# Nanobody mutations against a CHRD domain-containing protein

The target is a CHRD domain-containing protein from Betaproteobacteria.

Target sequence: MKTTAVLSAALLALAGCATVQDKMPDWMPGSGAIKVSLTGAEEVPPVNTQASGSGSFRVGSDGTISGSVTTKGVQGTMAHIHQGAKGANGPVIVPLAQSGDTYSVPAGRKLTEAQMQALKAGNLYVNVHSDRYKGGEVRAQLTP

Starting nanobody, numbered sequentially along the chain: EVQLVESGGGLVQAGGSLRLSCVASGIISSDALLAWYRQPPGNERDWVATILGGFTEYADSVKGRFTVSRDNAKNTLYLQMNSLEPEDTATYYCWDQDRRIWGQGTLVTVSS

A model of the two together, with the target as the first chain:
Amino acid sequence: MKTTAVLSAALLALAGCATVQDKMPDWMPGSGAIKVSLTGAEEVPPVNTQASGSGSFRVGSDGTISGSVTTKGVQGTMAHIHQGAKGANGPVIVPLAQSGDTYSVPAGRKLTEAQMQALKAGNLYVNVHSDRYKGGEVRAQLTP
Amino acid sequence: EVQLVESGGGLVQAGGSLRLSCVASGIISSDALLAWYRQPPGNERDWVATILGGFTEYADSVKGRFTVSRDNAKNTLYLQMNSLEPEDTATYYCWDQDRRIWGQGTLVTVSS
Repeated sequence: MKTTAVLSAALLALAGCATVQDKMPDWMPGSGAIKVSLTGAEEVPPVNTQASGSGSFRVGSDGTISGSVTTKGVQGTMAHIHQGAKGANGPVIVPLAQSGDTYSVPAGRKLTEAQMQALKAGNLYVNVHSDRYKGGEVRAQLTP
Repeated sequence: EVQLVESGGGLVQAGGSLRLSCVASGIISSDALLAWYRQPPGNERDWVATILGGFTEYADSVKGRFTVSRDNAKNTLYLQMNSLEPEDTATYYCWDQDRRIWGQGTLVTVSS
């Protein structure tokens, strides 16, 4: 008898099923998951802060972007994805919507082809701004 | 179809000021991501300034000298340029990120 199909199903079902995670590797096909760890040291100029952030983003082949970051110790006022190389500042390209300490990409946002190429080159970054550090308090490059 | 039209460029002496305008032919959302870029002769188009809601940001080379603003009632984006230097000579373009459209550009020439 074949296993558990369910596997899938449960999957299927799954909807439901809280289930069959056992077959899905962490890596997901199309692994667009880009993990970030935001620190003050990555800001330009560097910020001496105990604050931090973490999160992840996904970018589809059509440029659709989703994801979020959550911060600790930032009195955040806004957050954005910018185009800029490590060590440089650059223009905002995606505003993030704030809910408490979490900053999420609004539905329907897409990167241009040039911005997708910047992503592949490591030339996009996310940061969180505060009243104390209006240019940004914590930052991370998006490295796919 | 929305179009962006820049104006206000011209010839100015170093140390002078100019105000550029970018008028949209249709309504631009108050939360649209709008920007100014410039293309110096023989060079690539460089970012100058961005405005998004109440947030503004500037390239390091223009910080303190240039101010971006908008008048939503007039569908107009502005760039106030003070303390102009010969290195500011370029064609200036406005950009709407959401619509992915450029204006036609306006030439600014700064003489020494």

All structures and binding effects here are computed rather than measured, so they may be mistaken.

## Trial 1: p.Glu57Leu

Q: Glu57, in the binder's CDR2, hydrogen-bonds to target His82. What happens when leucine takes its place?

A: Predicted affinity is lower, and the starting design remains the parent. The variant cannot be placed reliably on the target, so its contacts are unknown. Leucine's side chain cannot hydrogen-bond, which may explain the loss.

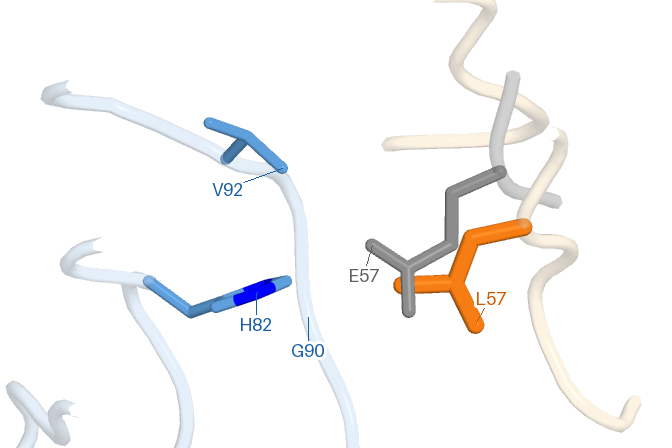
The p.Glu57Leu site near target His82, Gly90 and Val92, with the old side chain gray, the new one orange and target residues blue. Throughout, dashed lines are the polar contacts of just the one model drawn; a bond that most other predictions lack is treated as absent in the text.

## Trial 2: p.Leu33Glu

Q: In CDR1, binder Leu33 rests against target Val92 and Ile93. How does glutamate fare here?

A: It comes out behind in the prediction and is dropped. No trustworthy binding arrangement emerges, but a carboxylate is probably costly to strip of water beside these hydrophobic residues.

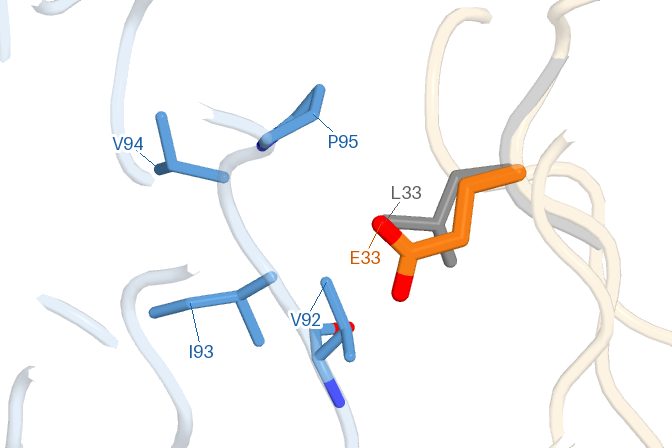
The p.Leu33Glu variant overlaid on the parent's pose, beside target Val92, Ile93 and Pro95.

## Trial 3: p.Leu33Pro

Q: Suppose the same Leu33, touching target Val92 and Ile93, becomes proline. What follows?

A: Predicted affinity is about the same, so the parent stays. Pro33 keeps target Val92 and trades Ile93 for Pro95. Binder Thr50, Leu52 and Phe55 gain contact with target Val92, His80 and His82, respectively. The compact, nonpolar ring seems tolerated, with no net benefit.

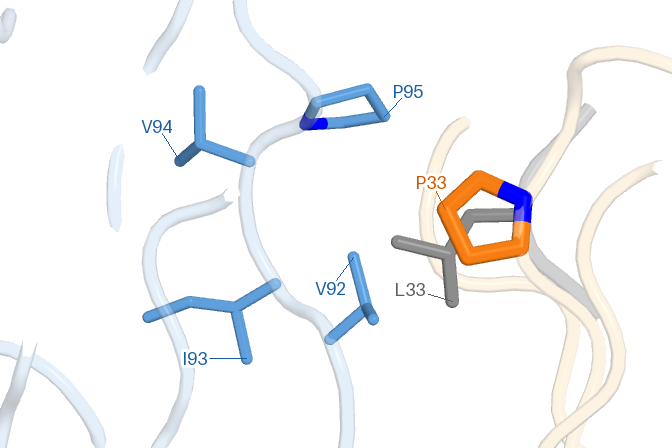
The p.Leu33Pro site with target Val92, Ile93 and Pro95.

## Trial 4: p.Leu52Phe

Q: Binder Leu52, in CDR2, lies against target Pro95. What does phenylalanine do there?

A: The predicted effect is negative, and the parent is retained. The variant's position on the target is uncertain. The larger, wholly nonpolar ring may fit poorly, though no reliable contacts confirm this.

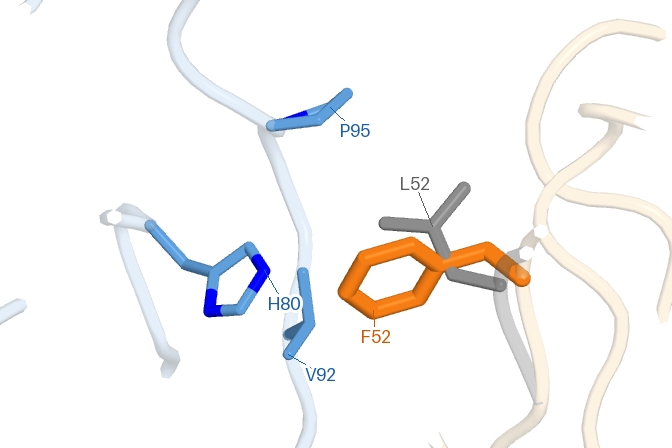
The p.Leu52Phe variant superimposed on the parent's pose, near target His80, Val92 and Pro95.

## Trial 5: p.Leu33Ile

Q: What if binder Leu33, next to target Val92 and Ile93, becomes its isomer isoleucine?

A: The modelled interface improves, and this variant becomes the parent. Ile33 touches the same target residues, so the contacts do not explain the gain. Branching closer to the backbone may give a better fit.

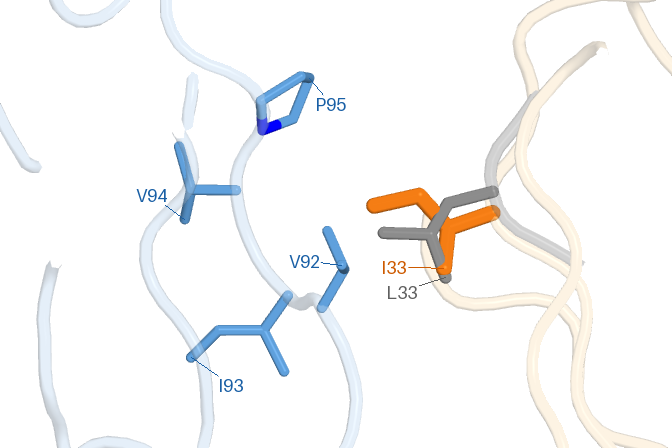
The p.Leu33Ile site alongside target Val92, Ile93 and Pro95.

## Trial 6: p.Leu52His

Q: Binder Leu52 now only grazes target His80, Val92 and Pro95. How does histidine compare?

A: Predicted affinity is higher, and His52 is carried forward. It hydrogen-bonds to target His80, plausibly replacing loose contact with a directed polar interaction.

The surroundings shift too. Binder Ile33 moves from target Ile93 to Pro95, while binder Trp47 and Thr50 reach target Asn89 and Val92. Binder Glu57 and Arg100 lose their hydrogen bonds to target His82 and the Leu111 backbone, respectively.

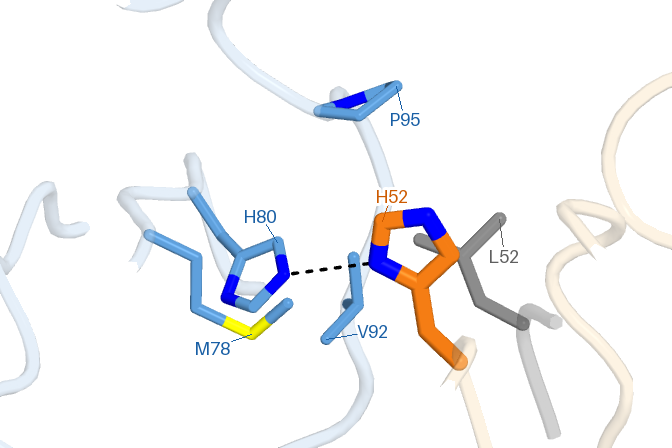
The p.Leu52His site with target Met78, His80, Val92 and Pro95.

## Trial 7: p.Gln97Arg

Q: In CDR3, binder Gln97 leans on target Ile93. What is the effect of arginine?

A: The modelled interface deteriorates sharply, and the mutation is discarded. Arg97 hydrogen-bonds to the backbone of target Ile93 and touches Pro95, but brings a positive charge close to target Arg109. The salt bridge from binder Asp98 to that arginine disappears, as do the new contacts of binder Trp47 and Thr50. Repulsion probably outweighs the added hydrogen bond.

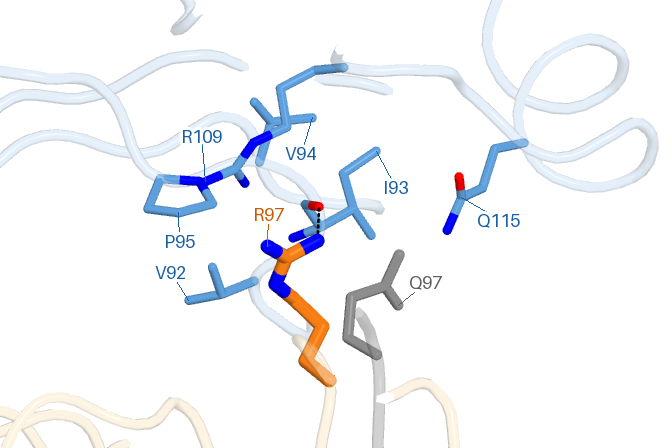
The p.Gln97Arg site near target Ile93, Pro95, Arg109 and Gln115.

## Trial 8: p.Phe55Ile

Q: Binder Phe55, in CDR2, sits against target His80, His82, Val92 and His129. What happens with isoleucine?

A: It comes out far behind in the prediction, so Phe55 stays. Ile55 meets target Met78, His129 and Lys134 but gives up His80, His82 and Val92. Binder Glu57 also leaves target Asn89. A short, branched side chain apparently cannot cover this histidine cluster as a flat ring does.

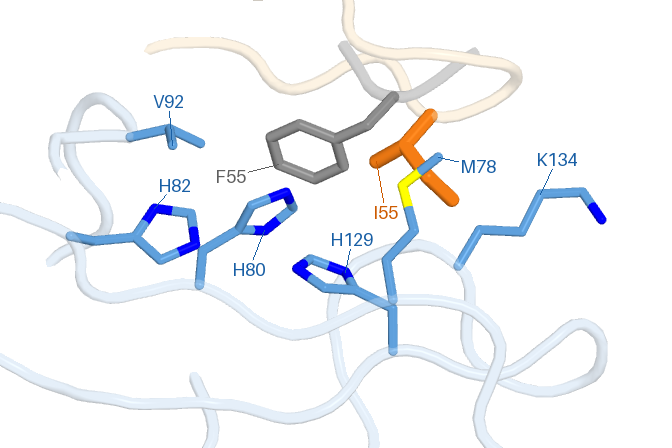
The p.Phe55Ile site among target Met78, His80, His82, His129 and Lys134.

## Trial 9: p.Glu57Arg

Q: Binder Glu57 currently rests against target Asn89. What does reversing its charge with arginine do?

A: Predicted affinity is much lower, and the parent is unchanged. No dependable pose is found, leaving the cause open. Since leucine also loses ground, the site may favor glutamate's negative charge or its ability to accept hydrogen bonds.

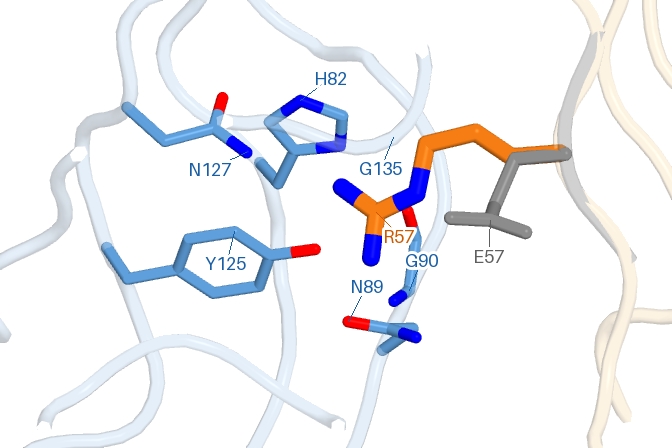
The p.Glu57Arg variant overlaid on the parent's pose, near target His82, Asn89 and Gly90.

## Trial 10: p.Phe55Trp

Q: How does tryptophan compare with binder Phe55 against target His80, His82, Val92 and His129?

A: The predicted effect is roughly neutral, and the parent stands. Trp55 keeps those partners and adds target Met78. However, binder Trp47, Thr50 and Asp98 lose their links to target Asn89, Val92 and Arg109, respectively. The larger ring's local gain may be offset by these losses.

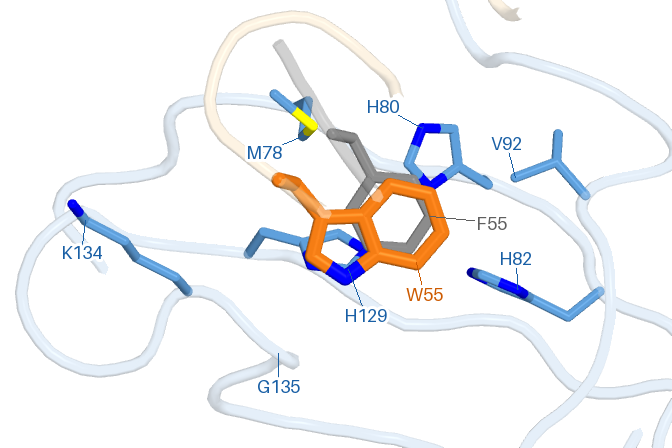
The p.Phe55Trp site with target Met78, His80, His82, Val92 and His129.

## Trial 11: p.His52Asn

Q: Binder His52 hydrogen-bonds to target His80. What results from asparagine, another polar residue?

A: The predicted effect is strongly negative, so His52 remains. Asn52 merely brushes target His80 and Pro95, without the hydrogen bond. Several neighbors revert to earlier contacts, including binder Glu57, which leaves target Asn89 for His82. Polarity alone seems insufficient: histidine's reach and geometry probably matter.

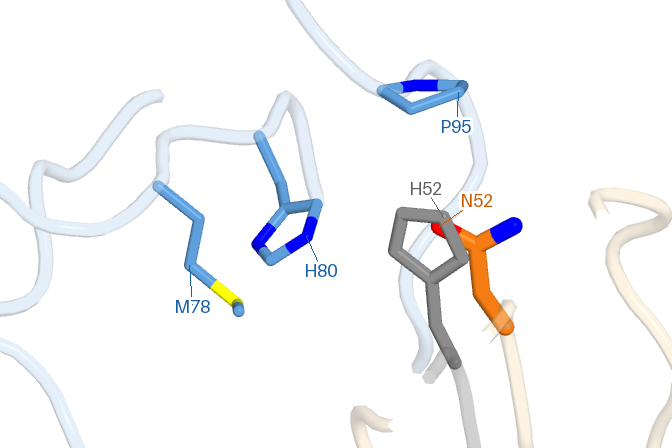
The p.His52Asn site beside target Met78, His80 and Pro95.

## Trial 12: p.Phe55Tyr

Q: Binder Phe55 still touches target His80, His82, Val92 and His129. What if it gains a hydroxyl, becoming tyrosine?

A: The variant comes out ahead in the prediction and is the new parent. Tyr55 keeps those contacts and adds target Met78. Tryptophan reaches Met78 too, so tyrosine's advantage may lie in doing so without costing contacts elsewhere. No hydrogen bond is seen for the hydroxyl.

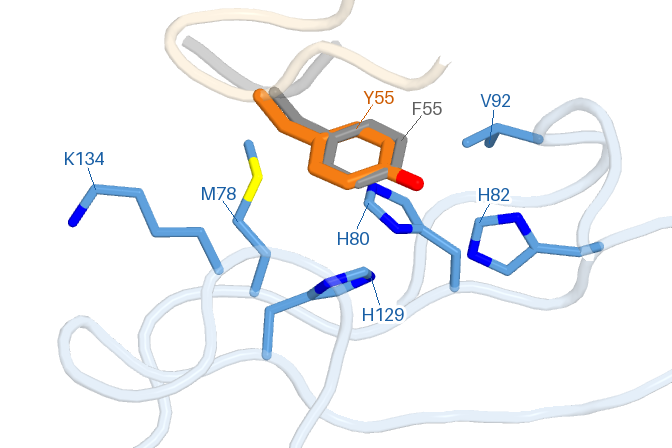
The p.Phe55Tyr site amid target Met78, His80, His82, Val92 and His129.

## Trial 13: p.Ile33Leu

Q: Binder Ile33 contacts target Val92 and Pro95. With CDR2 now altered, what does restoring leucine do?

A: Predicted affinity is far lower, and Ile33 is kept. Leu33 retains both partners and adds target Ile93, while binder Trp95 and Gln97 reach target Thr112 and Gln115. Binder His52 shifts from target Met78 to Pro95, and binder Arg100 loses its hydrogen bond to the target's Lys110 backbone. These exchanges do not clearly explain so large a drop, but isoleucine's shape is again preferred.

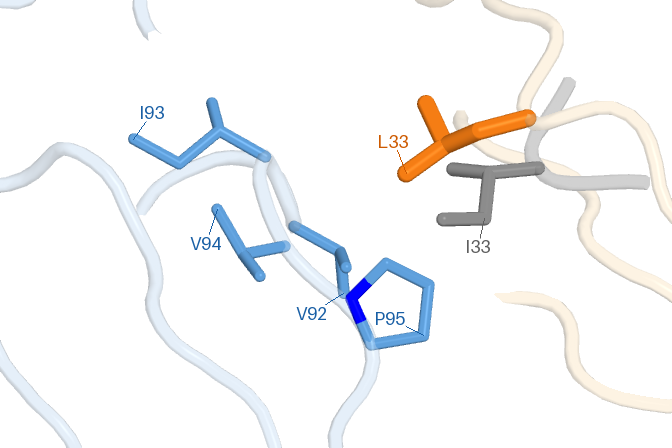
The p.Ile33Leu site next to target Val92, Ile93 and Pro95.

## Trial 14: p.Gln97Leu

Q: Binder Gln97 touches target Ile93 and now hydrogen-bonds to its backbone. How does leucine fare?

A: The predicted effect is positive, and Leu97 joins the parent. The hydrogen bond is gone, but leucine nestles against target Ile93 and Pro95, and binder Tyr55 gains target Gly135. Covering this hydrophobic surface, without placing a charge near target Arg109, appears worth more than the bond.

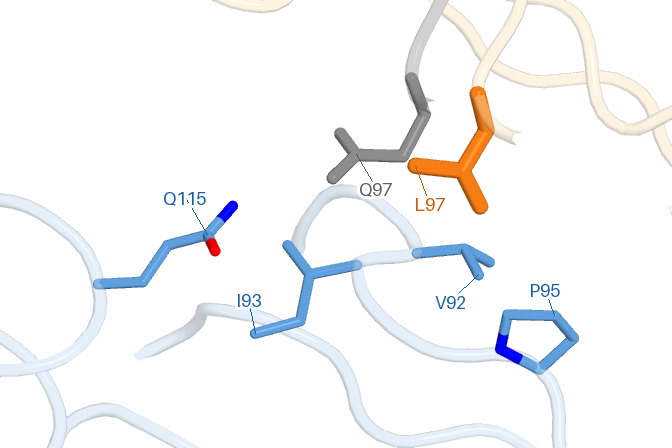
The p.Gln97Leu site with target Ile93, Pro95 and Gln115.

## Trial 15: p.Thr50Ile

Q: Binder Thr50, in CDR2, makes only glancing contact with target Pro91 and Val92. What does isoleucine change?

A: The modelled interface deteriorates, and Thr50 stays. Ile50 presses more fully against both residues, but binder Glu57 loses the hydrogen bond it makes to target Asn89 in the parent. The extra bulk may displace this target loop.

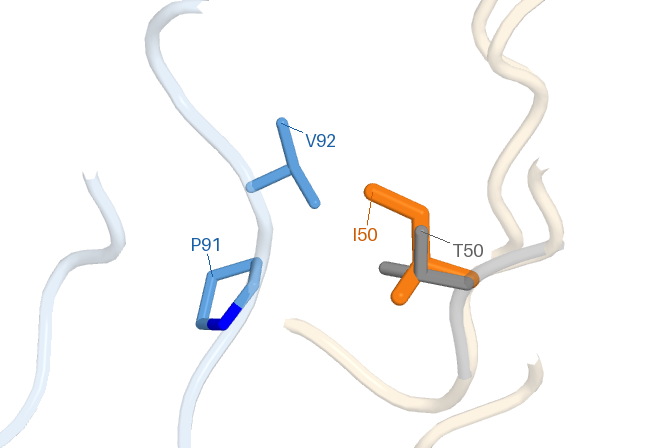
The p.Thr50Ile site beside target Pro91 and Val92.

## The resulting design

The best design is the parent from trial 14, carrying p.Leu33Ile, p.Leu52His, p.Phe55Tyr and p.Gln97Leu. Its predicted affinity is much higher than the starting nanobody's, and its interface is modelled with confidence.

Final sequence: EVQLVESGGGLVQAGGSLRLSCVASGIISSDAILAWYRQPPGNERDWVATIHGGYTEYADSVKGRFTVSRDNAKNTLYLQMNSLEPEDTATYYCWDLDRRIWGQGTLVTVSS

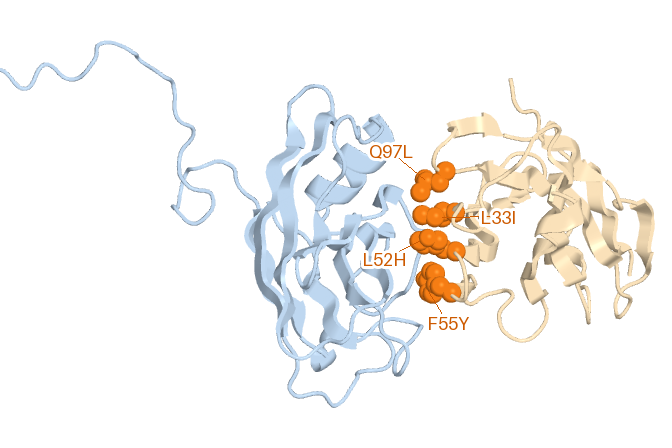
The whole final complex, with the target pale blue, the binder pale orange and side chains that differ from the start as orange spheres.

## What this target wants from a binder

The predictions favor well-fitted hydrophobic side chains over target Val92, Ile93 and Pro95: isoleucine at binder position 33 and leucine at 97. Against the target's histidine-bearing strands, they favor binder His52, hydrogen-bonded to target His80, and an aromatic ring at 55. Tyrosine does best there, spanning target Met78, His80, His82, His129 and Gly135.

Around this core, binder Glu57 hydrogen-bonds to target Asn89. Binder Trp47 covers target Gly90 and Pro91, Asp98 forms a salt bridge with target Arg109, and Arg100 hydrogen-bonds to the target's Lys110 backbone, although these three binder positions are untested.

On the binder, the predictions disfavor glutamate or leucine at 33, extra bulk at 50, phenylalanine or asparagine at 52, isoleucine at 55, leucine or arginine at 57, and positive charge at 97. Added contact tends to help the modelled interface only when the surrounding interactions survive it.